The target is a DUF3253 domain-containing protein from Alphaproteobacteria.

Target sequence: MSKASYVKRVVMTHDTEETEEPVIDPIAQSILDTLADGSALTVEQMAKVIGEQRKKPKDGPQLWRKYMQAVKQQAMHLGKTGKIEIVHKGVVVDPDNFKGRVHLHLKK

Starting nanobody, numbered sequentially along the chain: QVQLQESGGGLVQAGGSLRLSCAASEHIDVILVMGWFRQAPGKEREFVAAIGAFSDRTYYADSVKGRFTISRDNAKRTQYLQMSSLKPEDTAVYYCAAAVTKRGVDTPEVYSYWGQGTQVTVSS

In silico complex, binder last:
Amino acid sequence: MSKASYVKRVVMTHDTEETEEPVIDPIAQSILDTLADGSALTVEQMAKVIGEQRKKPKDGPQLWRKYMQAVKQQAMHLGKTGKIEIVHKGVVVDPDNFKGRVHLHLKK
Amino acid sequence: QVQLQESGGGLVQAGGSLRLSCAASEHIDVILVMGWFRQAPGKEREFVAAIGAFSDRTYYADSVKGRFTISRDNAKRTQYLQMSSLKPEDTAVYYCAAAVTKRGVDTPEVYSYWGQGTQVTVSS
Repeated sequence: MSKASYVKRVVMTHDTEETEEPVIDPIAQSILDTLADGSALTVEQMAKVIGEQRKKPKDGPQLWRKYMQAVKQQAMHLGKTGKIEIVHKGVVVDPDNFKGRVHLHLKK
Repeated sequence: QVQLQESGGGLVQAGGSLRLSCAASEHIDVILVMGWFRQAPGKEREFVAAIGAFSDRTYYADSVKGRFTISRDNAKRTQYLQMSSLKPEDTAVYYCAAAVTKRGVDTPEVYSYWGQGTQVTVSS
């Protein structure tokens, strides 16, 4: 994978604008980055990780709750586009229709 | 806030073994990597080993491969470094660390949480 592809995403916008080229949603990118080493995380665990990475001095310990819906939405998107699998009790499930405790991992 | 506490350091003869422990004060769901670094007098802090919090992946510095084993017990919020075949050059303060990212697991600047350190002294 060339360094040019990920540099363009960072370099092309001075103010984090995403309008110049097709870019992945920042939450989706965080999910992919987190799973890259073969990790498997629940939606709640992922929200907690992303919340901690984005935490500001005034944020409380419940910040991760604000990321839950975004993580679910981006996991559905990543599952539908074949980037991750959503797994319930060892079985890959429909990205558009999952409930309960699921784990997210990169598609193998 | 995650607080880390090391234990298990001490004095041991060359060829001996020690097991270091690192306990986290609270839930580790925000941590992606747990690691160990060490620092000898007059030297820079160097990477020893790391383990993923949500994967079975382990990482070792070349100088300790085959002699040290990192593991974790998530139920106890504790990670372990089993050190065997110890050498005098392993003498250092050992630091437990935790990171919220997996980029550069061997780079101290990536780690957000650090313990206070535990002394390991290996006599010849």

None of these binders was made or assayed, so every structure and binding effect described is a prediction.

## Step 1: Phe54Tyr

Phe54, in the binder's CDR2, lay against the target's Leu41 and Gln45 and made a main-chain hydrogen bond with Ala40. Its replacement with tyrosine appeared in the model to enhance binding, and the variant became the current lead.

Tyr54 kept those interactions and also reached the target's Ser39. No hydrogen bond was seen for the new hydroxyl, so the benefit probably came from a slightly larger ring system covering more of this loop.

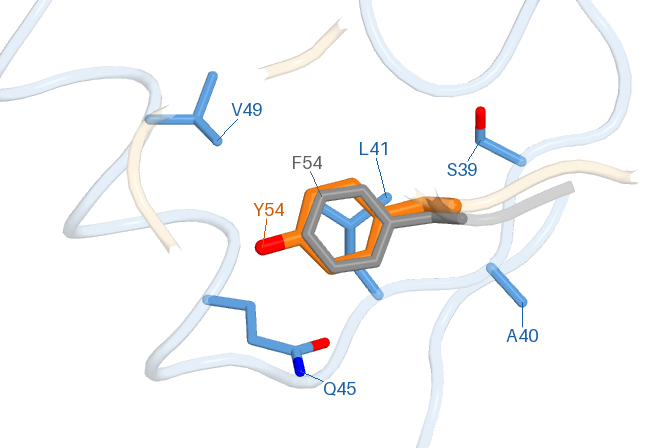
Phe54Tyr beside the target's Ser39, Ala40, Leu41 and Gln45, with the old side chain gray, the new one orange and the target's residues blue. Each close-up shows one of several predicted models, with close polar atoms joined by dashes; a bond that most other predictions lack is treated as absent in the text.

## Step 2: Ser55Gln

Next door in CDR2, Ser55 was hydrogen-bonded to the target's Asp37 and rested against Ser39. Following Ser55Gln, the complex showed impaired predicted binding, and serine was retained.

The variant could not be placed on the target reliably, so there were no new contacts to interpret. Glutamine can also donate hydrogen bonds, but it may have been too long for a position so close to the target's loop.

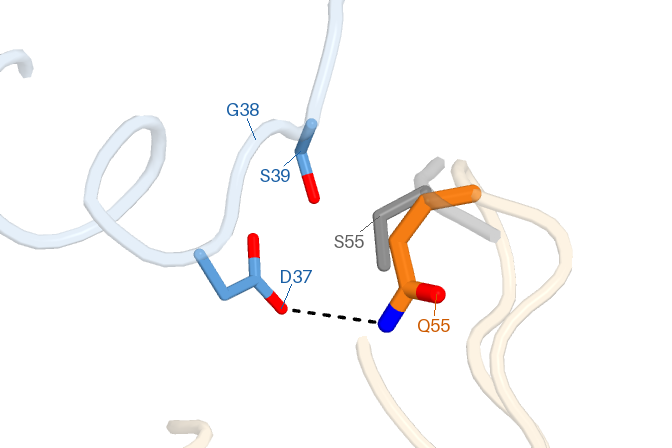
Ser55Gln near the target's Asp37, Gly38 and Ser39.

## Step 3: Lys102Asn

Lys102, in CDR3, formed a salt bridge with the target's Asp37 and hydrogen bonds to Ser39 and the backbone of Thr34. The binder carrying Lys102Asn was predicted to outperform the current lead by a wide margin, and took its place.

Asn102 gave up the salt bridge and the Ser39 bond, but held the Thr34 backbone and hydrogen-bonded to Asp37 while lying against it. An exposed salt bridge is often worth little once desolvation and the ordering of a long side chain are paid for. The short amide probably served this site at lower cost.

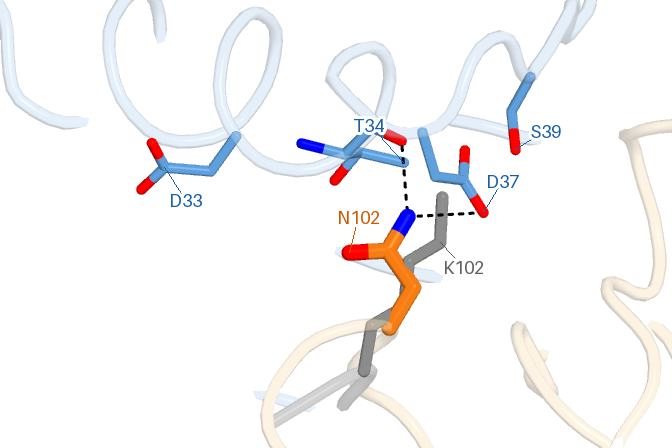
Lys102Asn among the target's Asp33, Thr34, Asp37 and Ser39.

## Step 4: Asn102Arg

The binder's Asn102, which linked the target's Thr34 backbone and Asp37, was next replaced with arginine. As a result, predicted affinity decreased sharply, and asparagine stayed.

Arg102 still lay against Asp37 but formed no salt bridge with it, and its hydrogen bonding moved to the backbone of the target's Asp33. As with lysine, a long cationic side chain seemed a poor match here, despite the acidic neighbors.

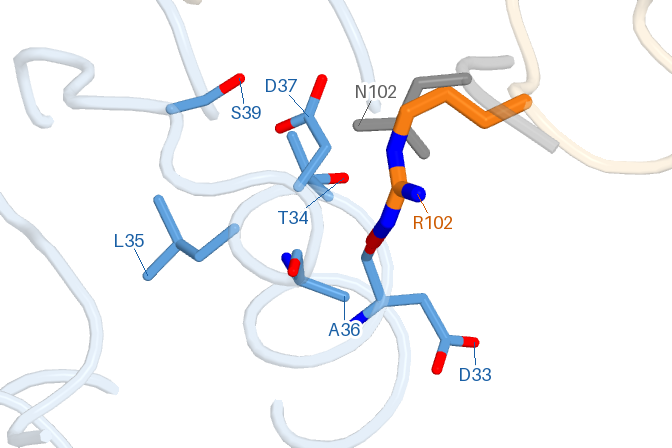
Asn102Arg with the target's Asp33, Thr34, Asp37 and Ser39.

## Step 5: Tyr54Phe + Ser55Tyr + Arg57Tyr + Arg103His

In CDR2, Tyr54 engaged the target's Ala40, Leu41 and Gln45, Ser55 met Asp37 and Ser39, and Arg57 grazed Asp37. In CDR3, Arg103 only brushed the target's Asp33. Modeled together, these replacements appeared to impair binding severely, and none was kept.

No dependable binding mode emerged. Returning to Phe54 undid an earlier gain, and a tyrosine at 55 may have crowded the target's loop, but the loss could not be assigned to any one change.

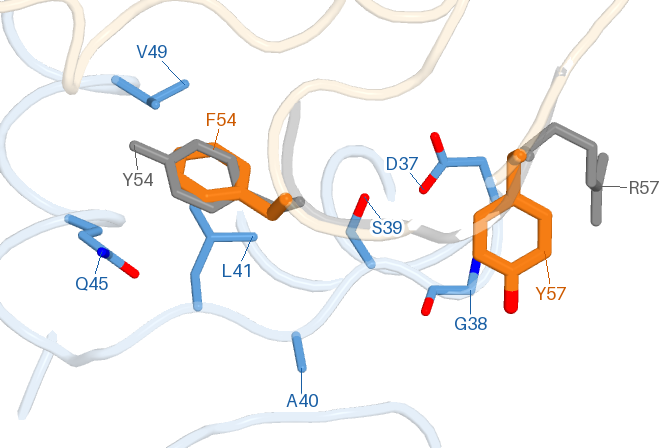
Tyr54Phe and Arg57Tyr, with the variant laid onto the earlier design's pose, near the target's Asp37, Ser39, Leu41 and Gln45.

## Step 6: Ser55Gly

This step removed the side chain of the binder's Ser55, which hydrogen-bonded to the target's Asp37 and touched Ser39. After the replacement, the modeled complex showed weaker binding, and the current lead stood.

Gly55 lost the Asp37 bond and kept only a faint contact with Ser39. Glycine may also have loosened CDR2. Taken with the glutamine result, this suggested that the position suits a side chain that is both small and polar.

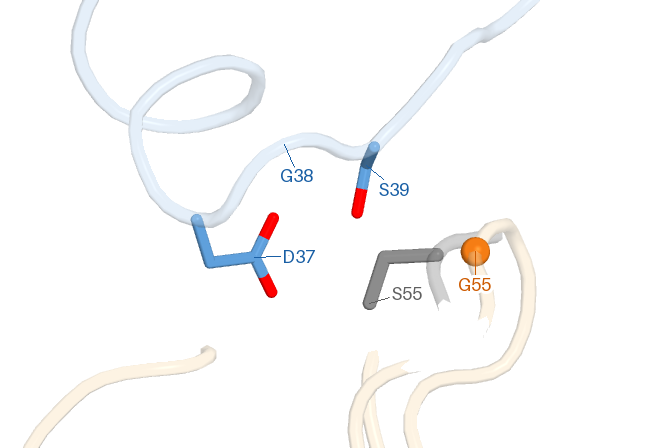
Ser55Gly next to the target's Asp37, Gly38 and Ser39.

## Step 7: Tyr113Phe

Tyr113, at the end of CDR3, was hydrogen-bonded to Glu52 on a target helix. The binder carrying Tyr113Phe roughly matched the current lead in predicted binding, and the replacement was not adopted.

Without the hydroxyl, Phe113 made only marginal contact with Glu52. The bond apparently contributed little, perhaps because water can satisfy an exposed carboxylate about as well as tyrosine can.

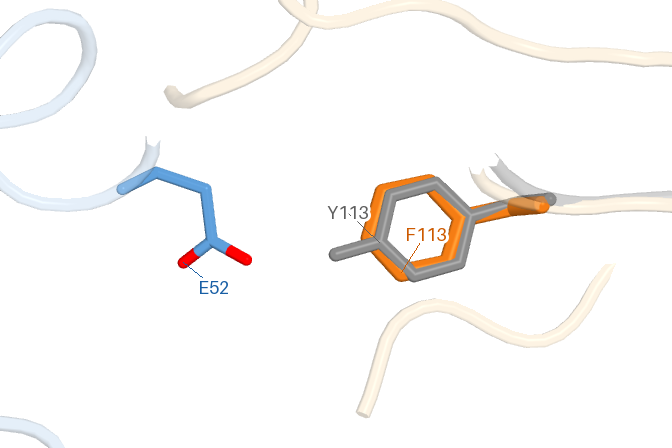
Tyr113Phe opposite the target's Glu52.

## Step 8: Leu32Asn

Leu32, in CDR1, sat against the target's helical residues Thr34 and Val49. With asparagine in its place, computed affinity decreased, so leucine was kept.

Asn32 still touched Val49 but lost Thr34. Elsewhere the binder's Arg103 settled against the target's Asp33, which was not enough to compensate. The likely problem was an amide facing a largely nonpolar patch with no hydrogen-bond partner to repay its desolvation.

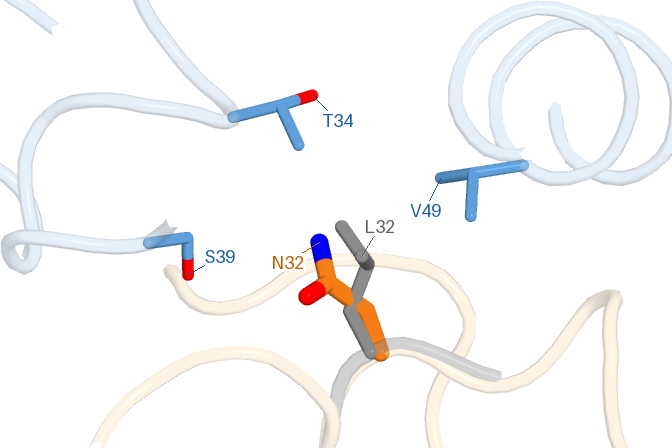
Leu32Asn, with the old binder laid onto the new pose, beside the target's Thr34, Ser39 and Val49.

## Step 9: Asn102Ser

Here serine replaced the binder's Asn102, the residue hydrogen-bonded to the target's Asp37 and Thr34 backbone. In the model this appeared to impair binding, and the current lead was unchanged.

Ser102 remained in contact with Asp37 but no longer hydrogen-bonded to either partner. Being small and polar was evidently insufficient, and serine probably lacked the reach of the amide.

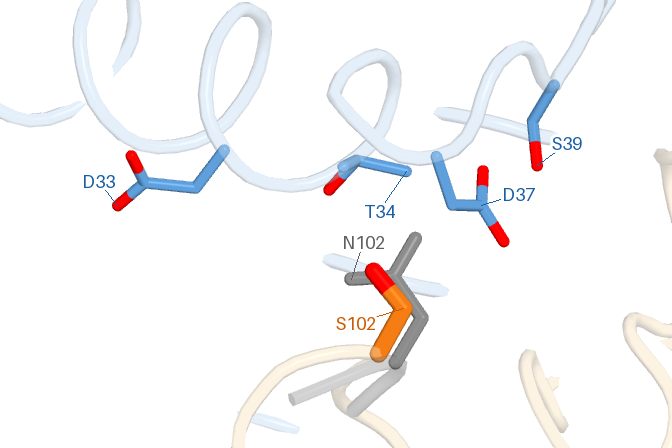
Asn102Ser among the target's Asp33, Thr34, Asp37 and Ser39.

## Step 10: Leu32Tyr

The binder's Leu32, nestled against the target's Thr34 and Val49, was exchanged for tyrosine. Following Leu32Tyr, the complex showed greatly impaired predicted binding, and the variant was set aside.

Viewed alone, Tyr32 looked well connected, with hydrogen bonds to the target's Asp37, Ser39 and Thr34 backbone. However, it had left Val49, and the binder's Asn102 had lost its hold on Thr34 and Asp37. The tyrosine seems to have displaced a more valuable neighbor from the same partners, which is why new contacts have to be judged across the whole interface.

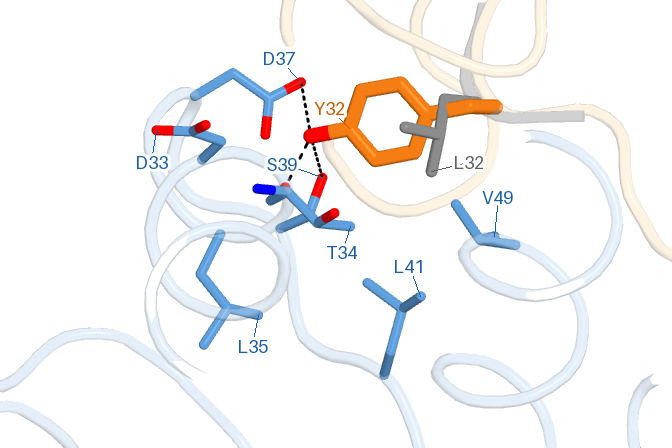
Leu32Tyr near the target's Thr34, Asp37, Ser39 and Val49.

## Step 11: Asn102Gln

This replacement added a methylene to the binder's Asn102, preserving the amide that engaged the target's Thr34 backbone and Asp37. The resulting binder was predicted to underperform the current lead, and asparagine again stayed.

Gln102 kept those interactions and even added a hydrogen bond to the Asp37 backbone, so the contacts did not explain the loss. Extra flexibility or a strained fit is possible. Among the residues tried here, asparagine seemed to have the most suitable length.

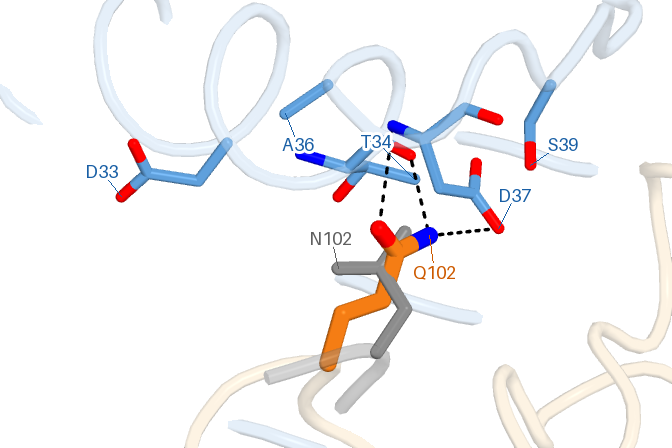
Asn102Gln with the target's Asp33, Thr34, Asp37 and Ser39.

## Step 12: Arg57Phe

Arg57, in CDR2, lay at the fringe of the interface, in glancing contact with the target's Asp37. As a result of Arg57Phe, predicted affinity fell, and the replacement was dropped.

Phe57 touched Asp37 just as lightly, so direct contacts offered no explanation. Losing a positive charge near an acidic residue, or exposing a hydrophobic ring to solvent, might account for it.

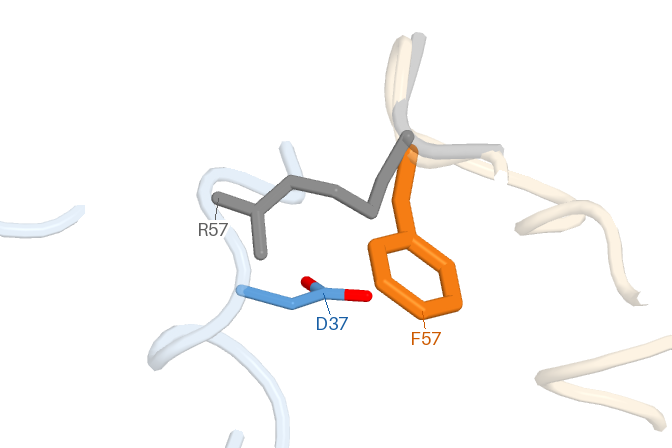
Arg57Phe, with the old binder laid onto the new pose, near the target's Asp37.

## Step 13: Asp29Tyr + Val30Lys + Tyr54Thr + Arg57Lys

In CDR1, Asp29 formed a salt bridge with the target's Lys48, and Val30 leaned on Lys48 and Glu52. In CDR2, Tyr54 met the target's Ala40, Leu41 and Gln45, while Arg57 skimmed Asp37. When modeled, the combination appeared to damage binding badly, and it was discarded.

The variant had no trustworthy placement on the target. It removed an acid beside the target's Lys48, put a positive charge there, and took away the ring at 54. Any of these could have mattered, and their effects could not be separated.

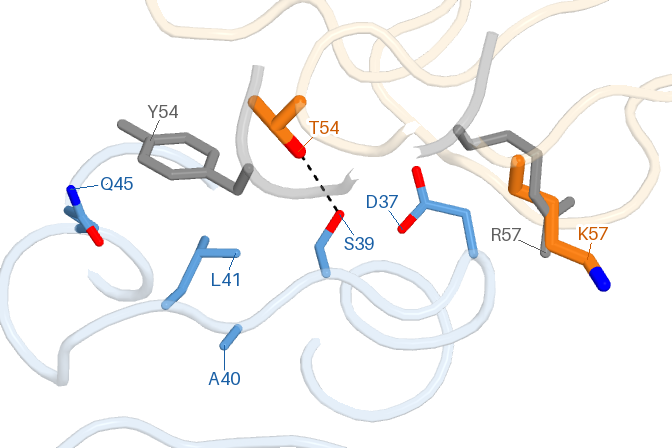
Tyr54Thr and Arg57Lys beside the target's Asp37, Ala40, Leu41 and Gln45.

## Step 14: Val30Pro

Val30, in CDR1, rested on the target's Lys48 and Glu52. Following its replacement with proline, the complex showed essentially unchanged predicted binding, and valine was retained.

Pro30 kept Glu52 but lost Lys48. Meanwhile the binder's Ser55 moved against the target's Asp37, and the binder's Asp29 came close to the like-charged Glu44 of the target. Small gains and losses may have canceled, and the position seemed to tolerate another compact nonpolar residue.

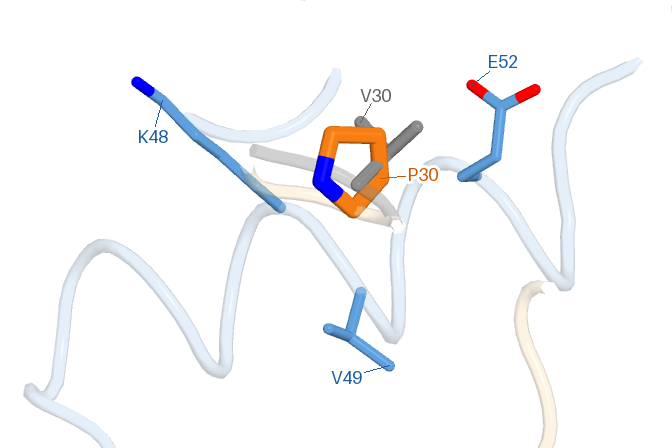
Val30Pro against the target's Lys48, Val49 and Glu52.

## Step 15: Asp29Glu + Gly52Ser + Arg57Lys + Arg103Lys

The binder's Asp29 was salt-bridged to the target's Lys48, while Gly52, in CDR2, had no consistent target contact. Arg57 and Arg103 lightly touched the target's Asp37 and Asp33, respectively. The binder carrying all these replacements was predicted to outperform the current lead and succeeded it.

Ser52 hydrogen-bonded to the target's Asp37 and Ser39, and Lys103 formed a salt bridge with Asp33. Glu29 stayed against Lys48 but lost the salt bridge, and Lys57 remained peripheral. The new polar interactions at 52 and 103 were plausible sources of the gain, although no variant tested either alone.

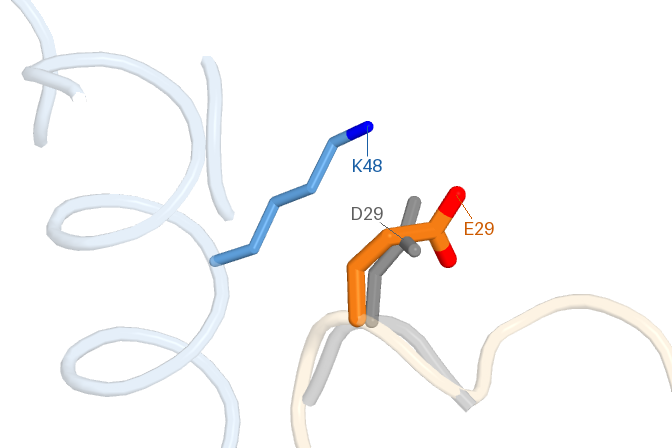
Asp29Glu beside the target's Lys48.

## Step 16: Ser112Arg

Ser112, in CDR3, made no lasting contact with the target. With arginine there, predicted affinity held about level, and the replacement was not carried forward.

Arg112 reached the backbone of the target's Glu52 and hydrogen-bonded to it. An exposed bond at the rim probably did no more than repay the cost of ordering such a flexible side chain.

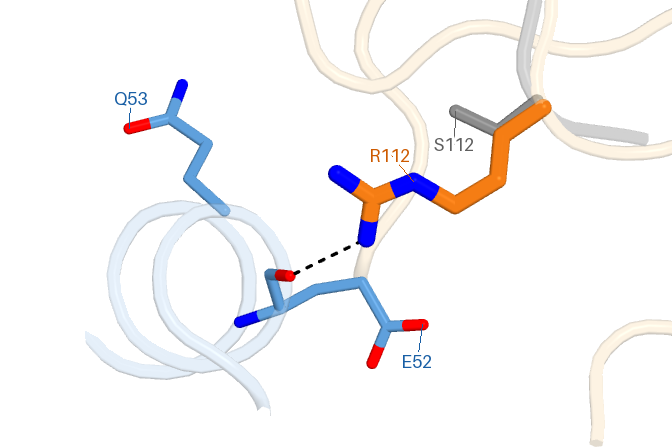
Ser112Arg near the target's Glu52 and Gln53.

## The best design and what the target favors

The best design came from step 15 and differed from the start by Asp29Glu + Gly52Ser + Phe54Tyr + Arg57Lys + Lys102Asn + Arg103Lys. Its interface was modeled with confidence, and its predicted binding was far better than that of the starting nanobody.

Final sequence: QVQLQESGGGLVQAGGSLRLSCAASEHIEVILVMGWFRQAPGKEREFVAAISAYSDKTYYADSVKGRFTISRDNAKRTQYLQMSSLKPEDTAVYYCAAAVTNKGVDTPEVYSYWGQGTQVTVSS

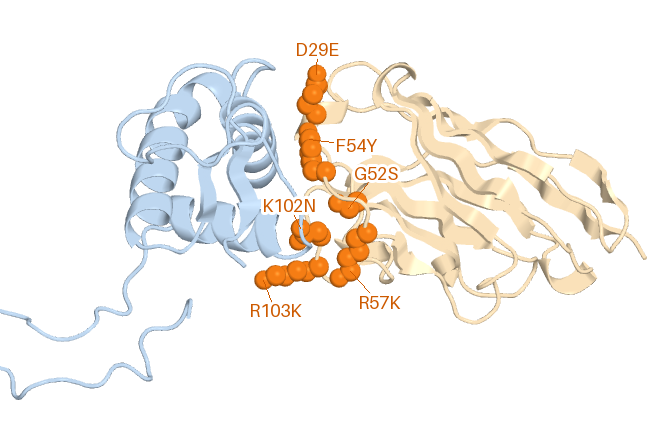
The whole final complex, with the target pale blue, the binder pale orange and the side chains that differ from the start shown as orange spheres.

The predictions favored short polar side chains around the target's Thr34, Asp37 and Ser39. Asparagine at binder position 102 mattered most, with serine and glutamine less suitable and lysine and arginine much less so. Serine was preferred at 55. Ser52 and Lys103, the latter facing the target's Asp33, were supported only as part of a combination.

For packing, the models favored binder Tyr54 over the target's Leu41 and Gln45, with its backbone bonded to Ala40, and binder Leu32 against Thr34 and Val49. The binder's Val100 lay on the target's Glu52 and Gln53 but was never varied. At the edges, the best design kept an acid at 29, a compact nonpolar residue at 30 and a positive charge at 57, while the replacements at 112 and 113 made little predicted difference.

The predictions argued against a small amide or a bulky ring at binder position 32, lengthening or removing the side chain at 55, and phenylalanine at 57. Above all, they disfavored changes that cost Asn102 its hold on the target's Thr34 and Asp37, even when new hydrogen bonds appeared in exchange.